# Designing a minibinder against carbonic anhydrase 1

The target is carbonic anhydrase 1 from Escherichia coli O157:H7, an enzyme that interconverts carbon dioxide and bicarbonate.

Target sequence: MKEIIDGFLKFQREAFPKREALFKQLATQQSPRTLFISCSDSRLVPELVTQREPGDLFVIRNAGNIVPSYGPEPGGVSASVEYAVAALRVSDIVICGHSNCGAMTAIASCQCMDHMPAVSHWLRYADSARVVNEARPHSDLPSKAAAMVRENVIAQLANLQTHPSVRLALEEGRIALHGWVYDIESGSIAAFDGATRQFVPLAANPRVCAIPLRQPTAA

Starting minibinder sequence: MSFEEVRRKYNLDGQVDAMLNVIKRVKPLDEFTDKDYELIIKYFERVIKRLLEMVKKFGASEEDFLEFLDRKKPEFFKEYLSQ

Predicted structure:
């Protein structure tokens, strides 16, 4: 804990004063335009990867960058999605997976997770991705795990669309959905193109999205 | 709640469509192995069980839900339900 506390003291002395005017503005309000849903993996830091400032992202982090399908007993992830979409009125939702994901590797290798019943239950929301990935050929376990990461991003984009707040915002043409896979080794992002249903390099395809903004239809 | 209210409020159309779209992501149906069918059937059973539990929790008709599924399903799913 000493190193964490020393880092906070350094933030107070050095980083906070450089952003003091920003934090004064944020003290009473926030207007993030993006809901960013990523894995809790320590190697992925949303604001660092996107070069965003405090107030720019509304962030959800969990094991496997999962969004549960909507149901009668919503948990914290479902509540955060609803708040971001209905209250904060974000214009973009990003599902960001990453290379070398422990949860997706465990699924791809058919690892038994009975000793972690909460994790096992949670990962069932990736079942559609597991089914697709098991049915496809893979040359080795690393490539099977990498494919599982991509299929999971697609599955979570589908789960997002089961949420009434997200469905309404899509119908009104006021949100876009994005599916990303961050590569830890290279720092690159592959983005899901909803039109071709392929992942393409984000840097070469900066306008690619899973579901684009639509102009509202006339009433 | 009526079934039509549950269907609208919880986007049952979108949830079932997402489930069925998994078939398109697997492989062409003429290439399905027995293992592929087993994986799909088990996946569908879990999704349908969850949706049915939700329908029952709100007091909506199970029969209406099954008719809704029958109208949505591809030929493959129709064969499975008849068992």

The site on the target includes a loop from Ser69 to Glu73, a helical stretch from Asp127 to Ala135, and a largely helical region from Glu151 to Arg167, with Arg136 and Arg197 nearby. All structures and binding outcomes here are computed predictions, not experimental observations. Each variant is made from the best design so far, called the template, and compared with it.

## 1. N11Q

The first change is N11Q, and predicted binding holds. Binder Asn11, in a loop, hydrogen-bonds to the backbone of target Gln161 and rests against target Arg167. The longer glutamine keeps the Arg167 contact but gives up the bond, which appears dispensable here. The starting design remains the template.

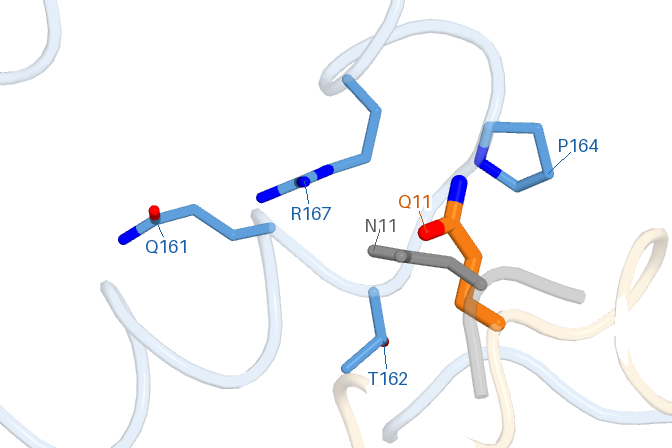
N11Q beside target Gln161, Thr162, Pro164 and Arg167, with the old side chain gray, the new one orange and target residues blue. Here and below, any dashes link polar atoms that lie close in one sampled model; the text goes by what most predictions agree on, which may be fewer bonds.

## 2. N11E, K27M, R46N

For the N11E, K27M, R46N variant, the modelled interface binds no differently. Binder Glu11 trades the bond to target Gln161 for a salt bridge with target Arg167. Binder Met27 loses a hydrogen bond to the backbone of target Ala135, and binder Asn46 loses a salt bridge to target Asp127. Gains and losses may cancel, and none of the changes is kept.

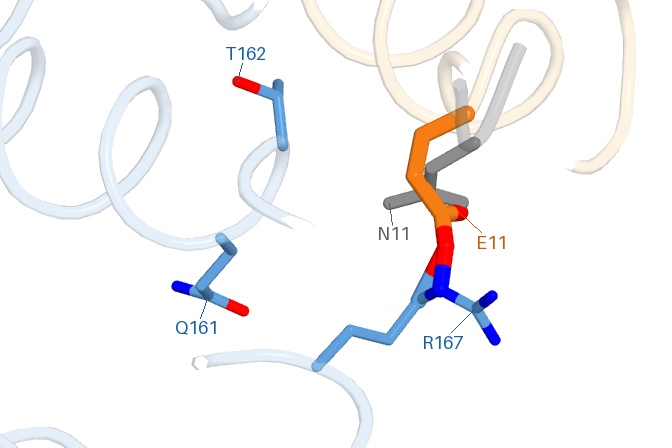
N11E with target Gln161, Thr162 and Arg167.

## 3. R25E, K35N, R50Y

Built into the template, R25E, K35N and R50Y are predicted to loosen binding. Arg25, in binder helix 2, forms a salt bridge with target Glu151 and lies against target Val132 and Ile154. Glutamate pairs with target Arg197 instead, giving up Glu151 and Ile154. Binder positions 35 and 50 make little or no contact, so R25E is the likeliest cause, though it is not isolated. The template stands.

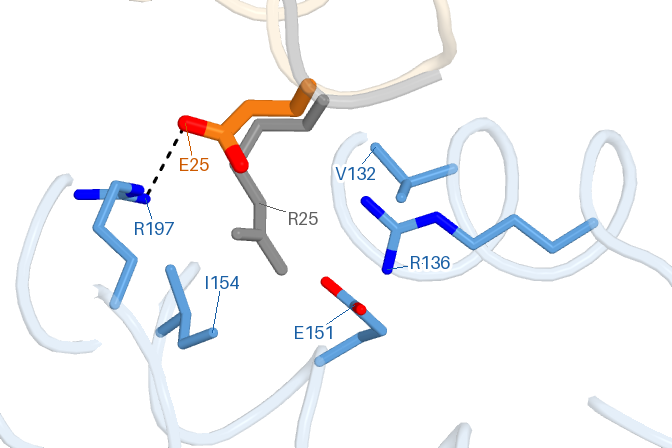
R25E among target Val132, Arg136, Glu151, Ile154 and Arg197.

## 4. Q15H

After Q15H, the binder shows a predicted gain in affinity. Gln15, in binder helix 2, hydrogen-bonds to the backbone of target Tyr70 and touches target Thr162. Histidine keeps both interactions and also settles against target Ser69 and Tyr70. Its flat, polar ring probably fills this spot better while still supplying the bond. Q15H enters the template.

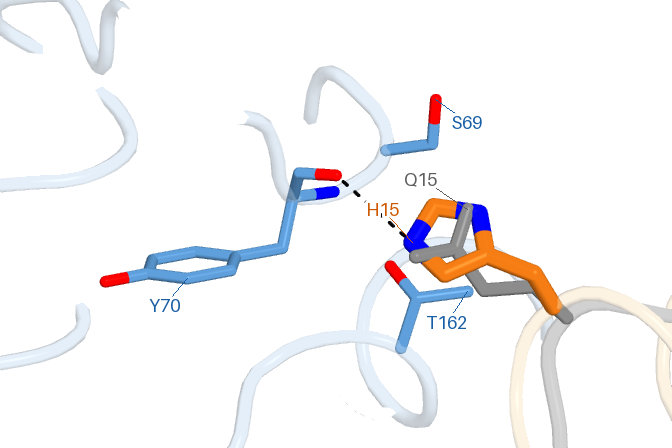
Q15H with target Ser69, Tyr70 and Thr162.

## 5. K57R

Next is K57R, and the computed verdict is a gain. In the template, Lys57 of binder helix 3 forms a salt bridge with target Glu73. Arginine retains the bridge and lies against both target Pro72 and Glu73. Its broad guanidinium group plausibly adds contact surface at no cost in charge. K57R is carried forward.

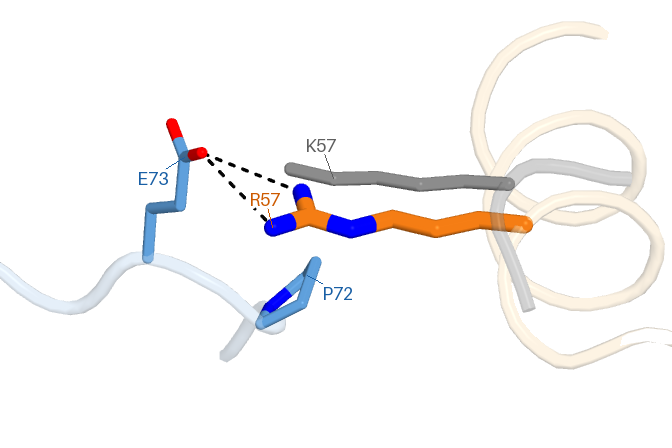
K57R beside target Pro72 and Glu73.

## 6. K42E, F44H, L66Y

Here the changes are K42E, F44H and L66Y, and binding is expected to hold. These positions, in binder helices 3 and 4, have no lasting contact with the target before or after. Elsewhere, contacts come and go without apparent net effect. The template is unchanged.

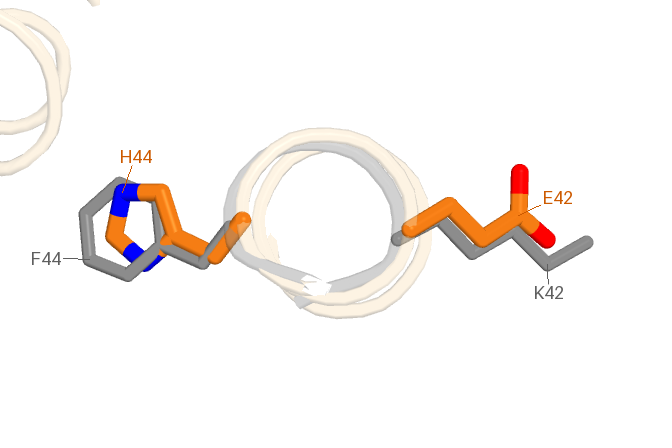
K42E and F44H, with no target residue near enough to draw.

## 7. F3I

For the F3I variant, the modelled interface binds worse. Neither side chain at this position in binder helix 1 steadily touches the target, so direct contacts do not explain the result. Binder Tyr10 loses contact with target Gly71 and Pro72 while other contacts appear, suggesting that the phenylalanine may help position the helix. The binder keeps Phe3.

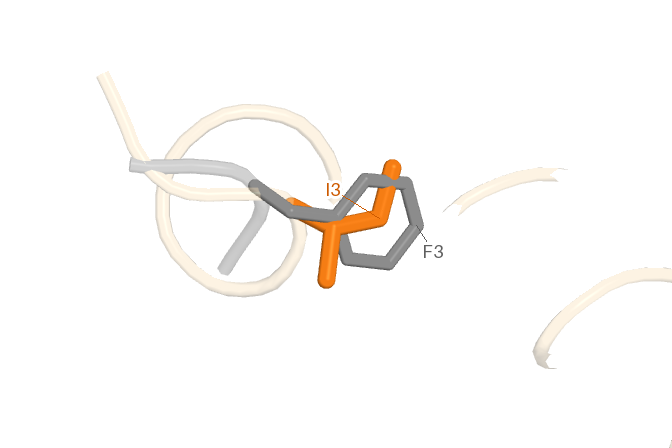
F3I, with no target residue close enough to show.

## 8. H15N

Introduced into the template, H15N slightly loosens predicted binding. Binder Asn15 still hydrogen-bonds to the backbone of target Tyr70, but lacks the ring's packing against target Ser69 and Thr162. Nearby, binder Asn11 loses its bond to target Gln161. The small penalty suggests that histidine contributes shape as well as a hydrogen bond, and histidine stays.

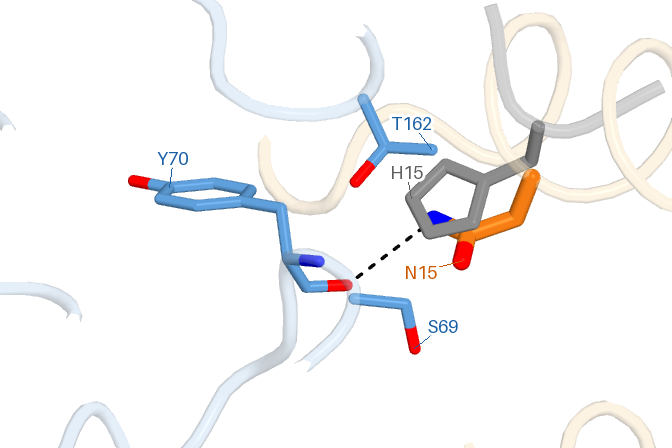
H15N with target Ser69, Tyr70 and Thr162.

## 9. E45R, L66Y, P74K

After E45R, L66Y and P74K, the binder is expected to gain affinity over the template. None of these positions engages the target, and the contacts offer no explanation. Removing a proline from binder helix 4 might steady the fold, or the added positive charge might help, but no single change can be credited. All three join the template.

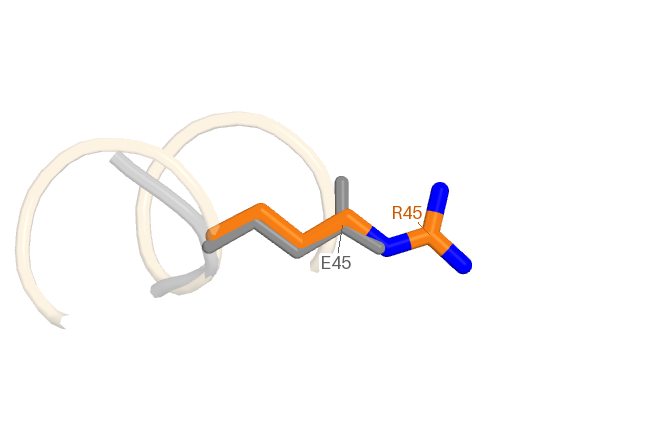
E45R, with no target residue within drawing range.

## 10. H15F

For H15F, the computed verdict is a large loss. Like histidine, binder Phe15 sits against target Ser69, Tyr70 and Thr162, but its ring cannot hydrogen-bond to the Tyr70 backbone. Binder Asn11 also loses its bond to target Thr162. Glutamine, histidine and asparagine all supply the Tyr70 bond, so covering that polar backbone without a partner is a likely cost. The binder retains His15.

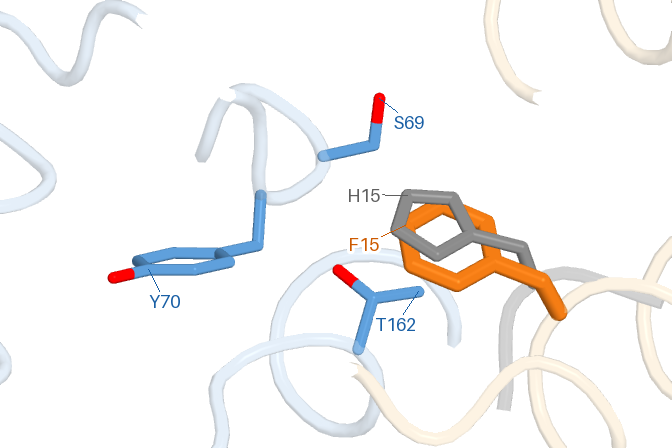
H15F against target Ser69, Tyr70 and Thr162.

## 11. V22K, K27F, R57V

The changes are now V22K, K27F and R57V, and predicted binding worsens greatly. In the template, binder Val22 grazes target Ser128 and Val132, binder Lys27 bonds to the backbone of target Ala135, and binder Arg57 pairs with target Glu73. The variant cannot be placed reliably on the target, so its contacts are unknown. Valine cannot form the salt bridge, but any of the changes could be responsible. All are discarded.

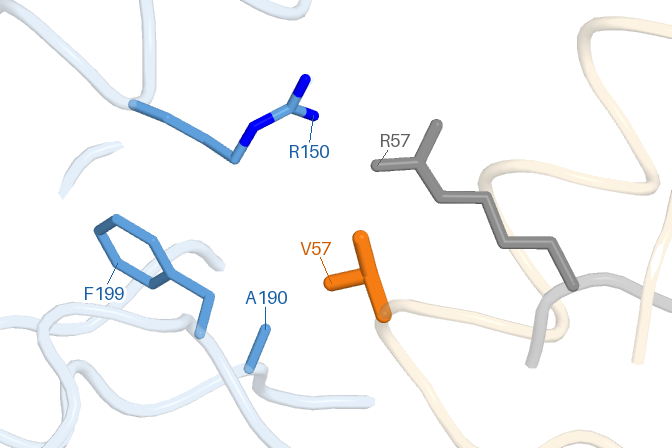
R57V, with the template laid onto the variant's pose, near target Arg150, Ala190 and Phe199.

## 12. N11S, R25Q, M54F

The N11S, R25Q, M54F variant is predicted to bind worse. The short binder Ser11 loses hydrogen bonds to target Gln161, Thr162 and Arg167. Binder Gln25 loses the salt bridge to target Glu151 and contact with target Ile154 and Arg197. Binder Phe54 keeps contact with target Pro72 and adds Gly71. Both variants that replace binder Arg25 fare worse, which hints at its value, though neither isolates it. The template stays.

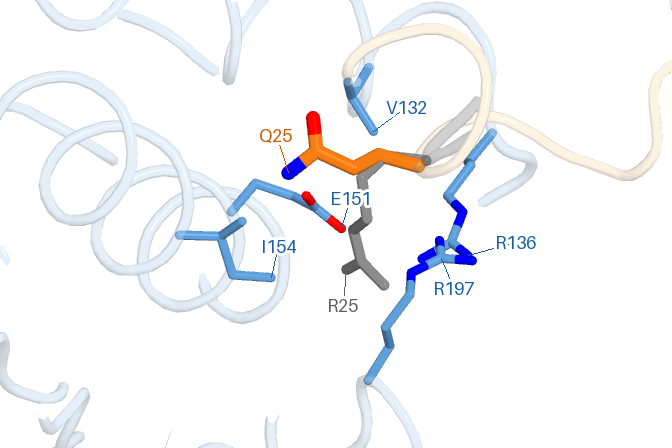
R25Q among target Val132, Arg136, Glu151, Ile154 and Arg197.

## 13. F58Y

Placed in the template, F58Y preserves computed binding. Either ring at this position in binder helix 3 rests on target Pro72, a common pairing for aromatic side chains. The added hydroxyl finds no hydrogen-bond partner on the target, which may explain the tie. The binder keeps Phe58.

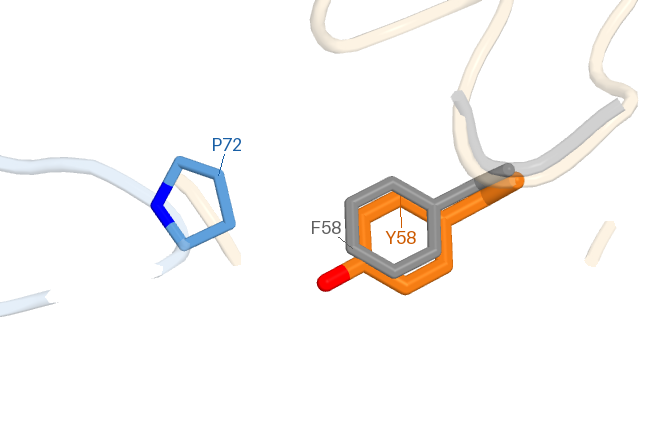
F58Y next to target Pro72.

## 14. Y10S

After Y10S, the binder shows a predicted loss in affinity. Tyr10, in binder helix 1, lies across target Tyr70, Gly71 and Pro72, whereas serine only brushes target Tyr70, Thr162 and Pro164. The cost may come from putting a small polar group where a bulky side chain was, and need not reflect those particular contacts. The change is dropped.

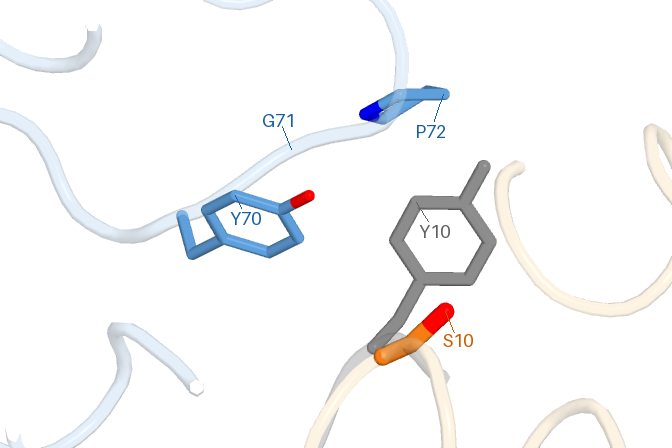
Y10S with target Tyr70, Gly71 and Pro72.

## 15. Y10L

For Y10L, the computed verdict is neutral. Binder Leu10 gives up the same packing on target Tyr70, Gly71 and Pro72 as serine does, so these contacts cannot explain the difference between them. Leucine's hydrophobic bulk or its preference for helices may support the binder where serine does not. The template retains tyrosine.

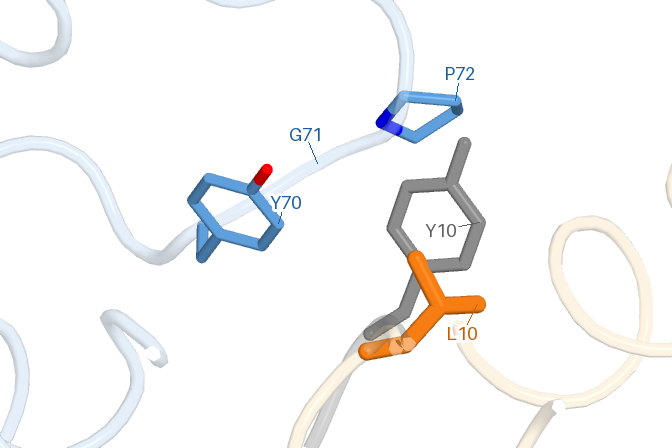
Y10L with target Tyr70, Gly71 and Pro72.

## The resulting design and what the target wants

The best design is variant 9, which carries Q15H, E45R, K57R, L66Y and P74K. It is predicted to bind far better than the starting design, and its interface is modelled with confidence.

Final sequence: MSFEEVRRKYNLDGHVDAMLNVIKRVKPLDEFTDKDYELIIKYFRRVIKRLLEMVKRFGASEEDFYEFLDRKKKEFFKEYLSQ

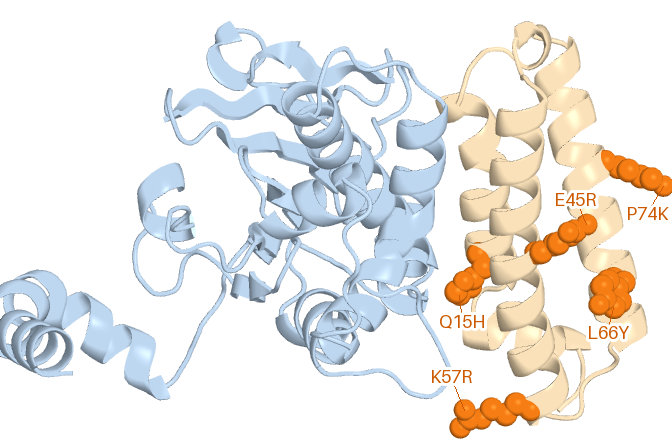
The whole final complex, with the target pale blue, the binder pale orange and side chains that differ from the start as orange spheres.

The clearest preferences lie along the target loop from Ser69 to Glu73. At binder position 15, the predictions favor histidine, which both packs and hydrogen-bonds to the backbone of target Tyr70. At binder position 57 they favor arginine over lysine, against target Pro72 and Glu73. Binder position 58 accepts phenylalanine or tyrosine, and position 10 accepts tyrosine or leucine.

Less certainly, they favor binder Arg25, paired with target Glu151 despite nearby positive charges. Binder Asn11 makes hydrogen bonds around target Thr162, although glutamine serves about as well in the starting design. Binder Tyr43 lies on target Asp127, Ser128 and Val131, but is never varied.

Away from the interface, the predictions favor keeping binder Phe3 and adopting Arg45, Tyr66 and Lys74 as a group. They argue against a nonpolar ring at binder position 15, serine at position 10, and combinations that remove the positive charge at position 25 or 57.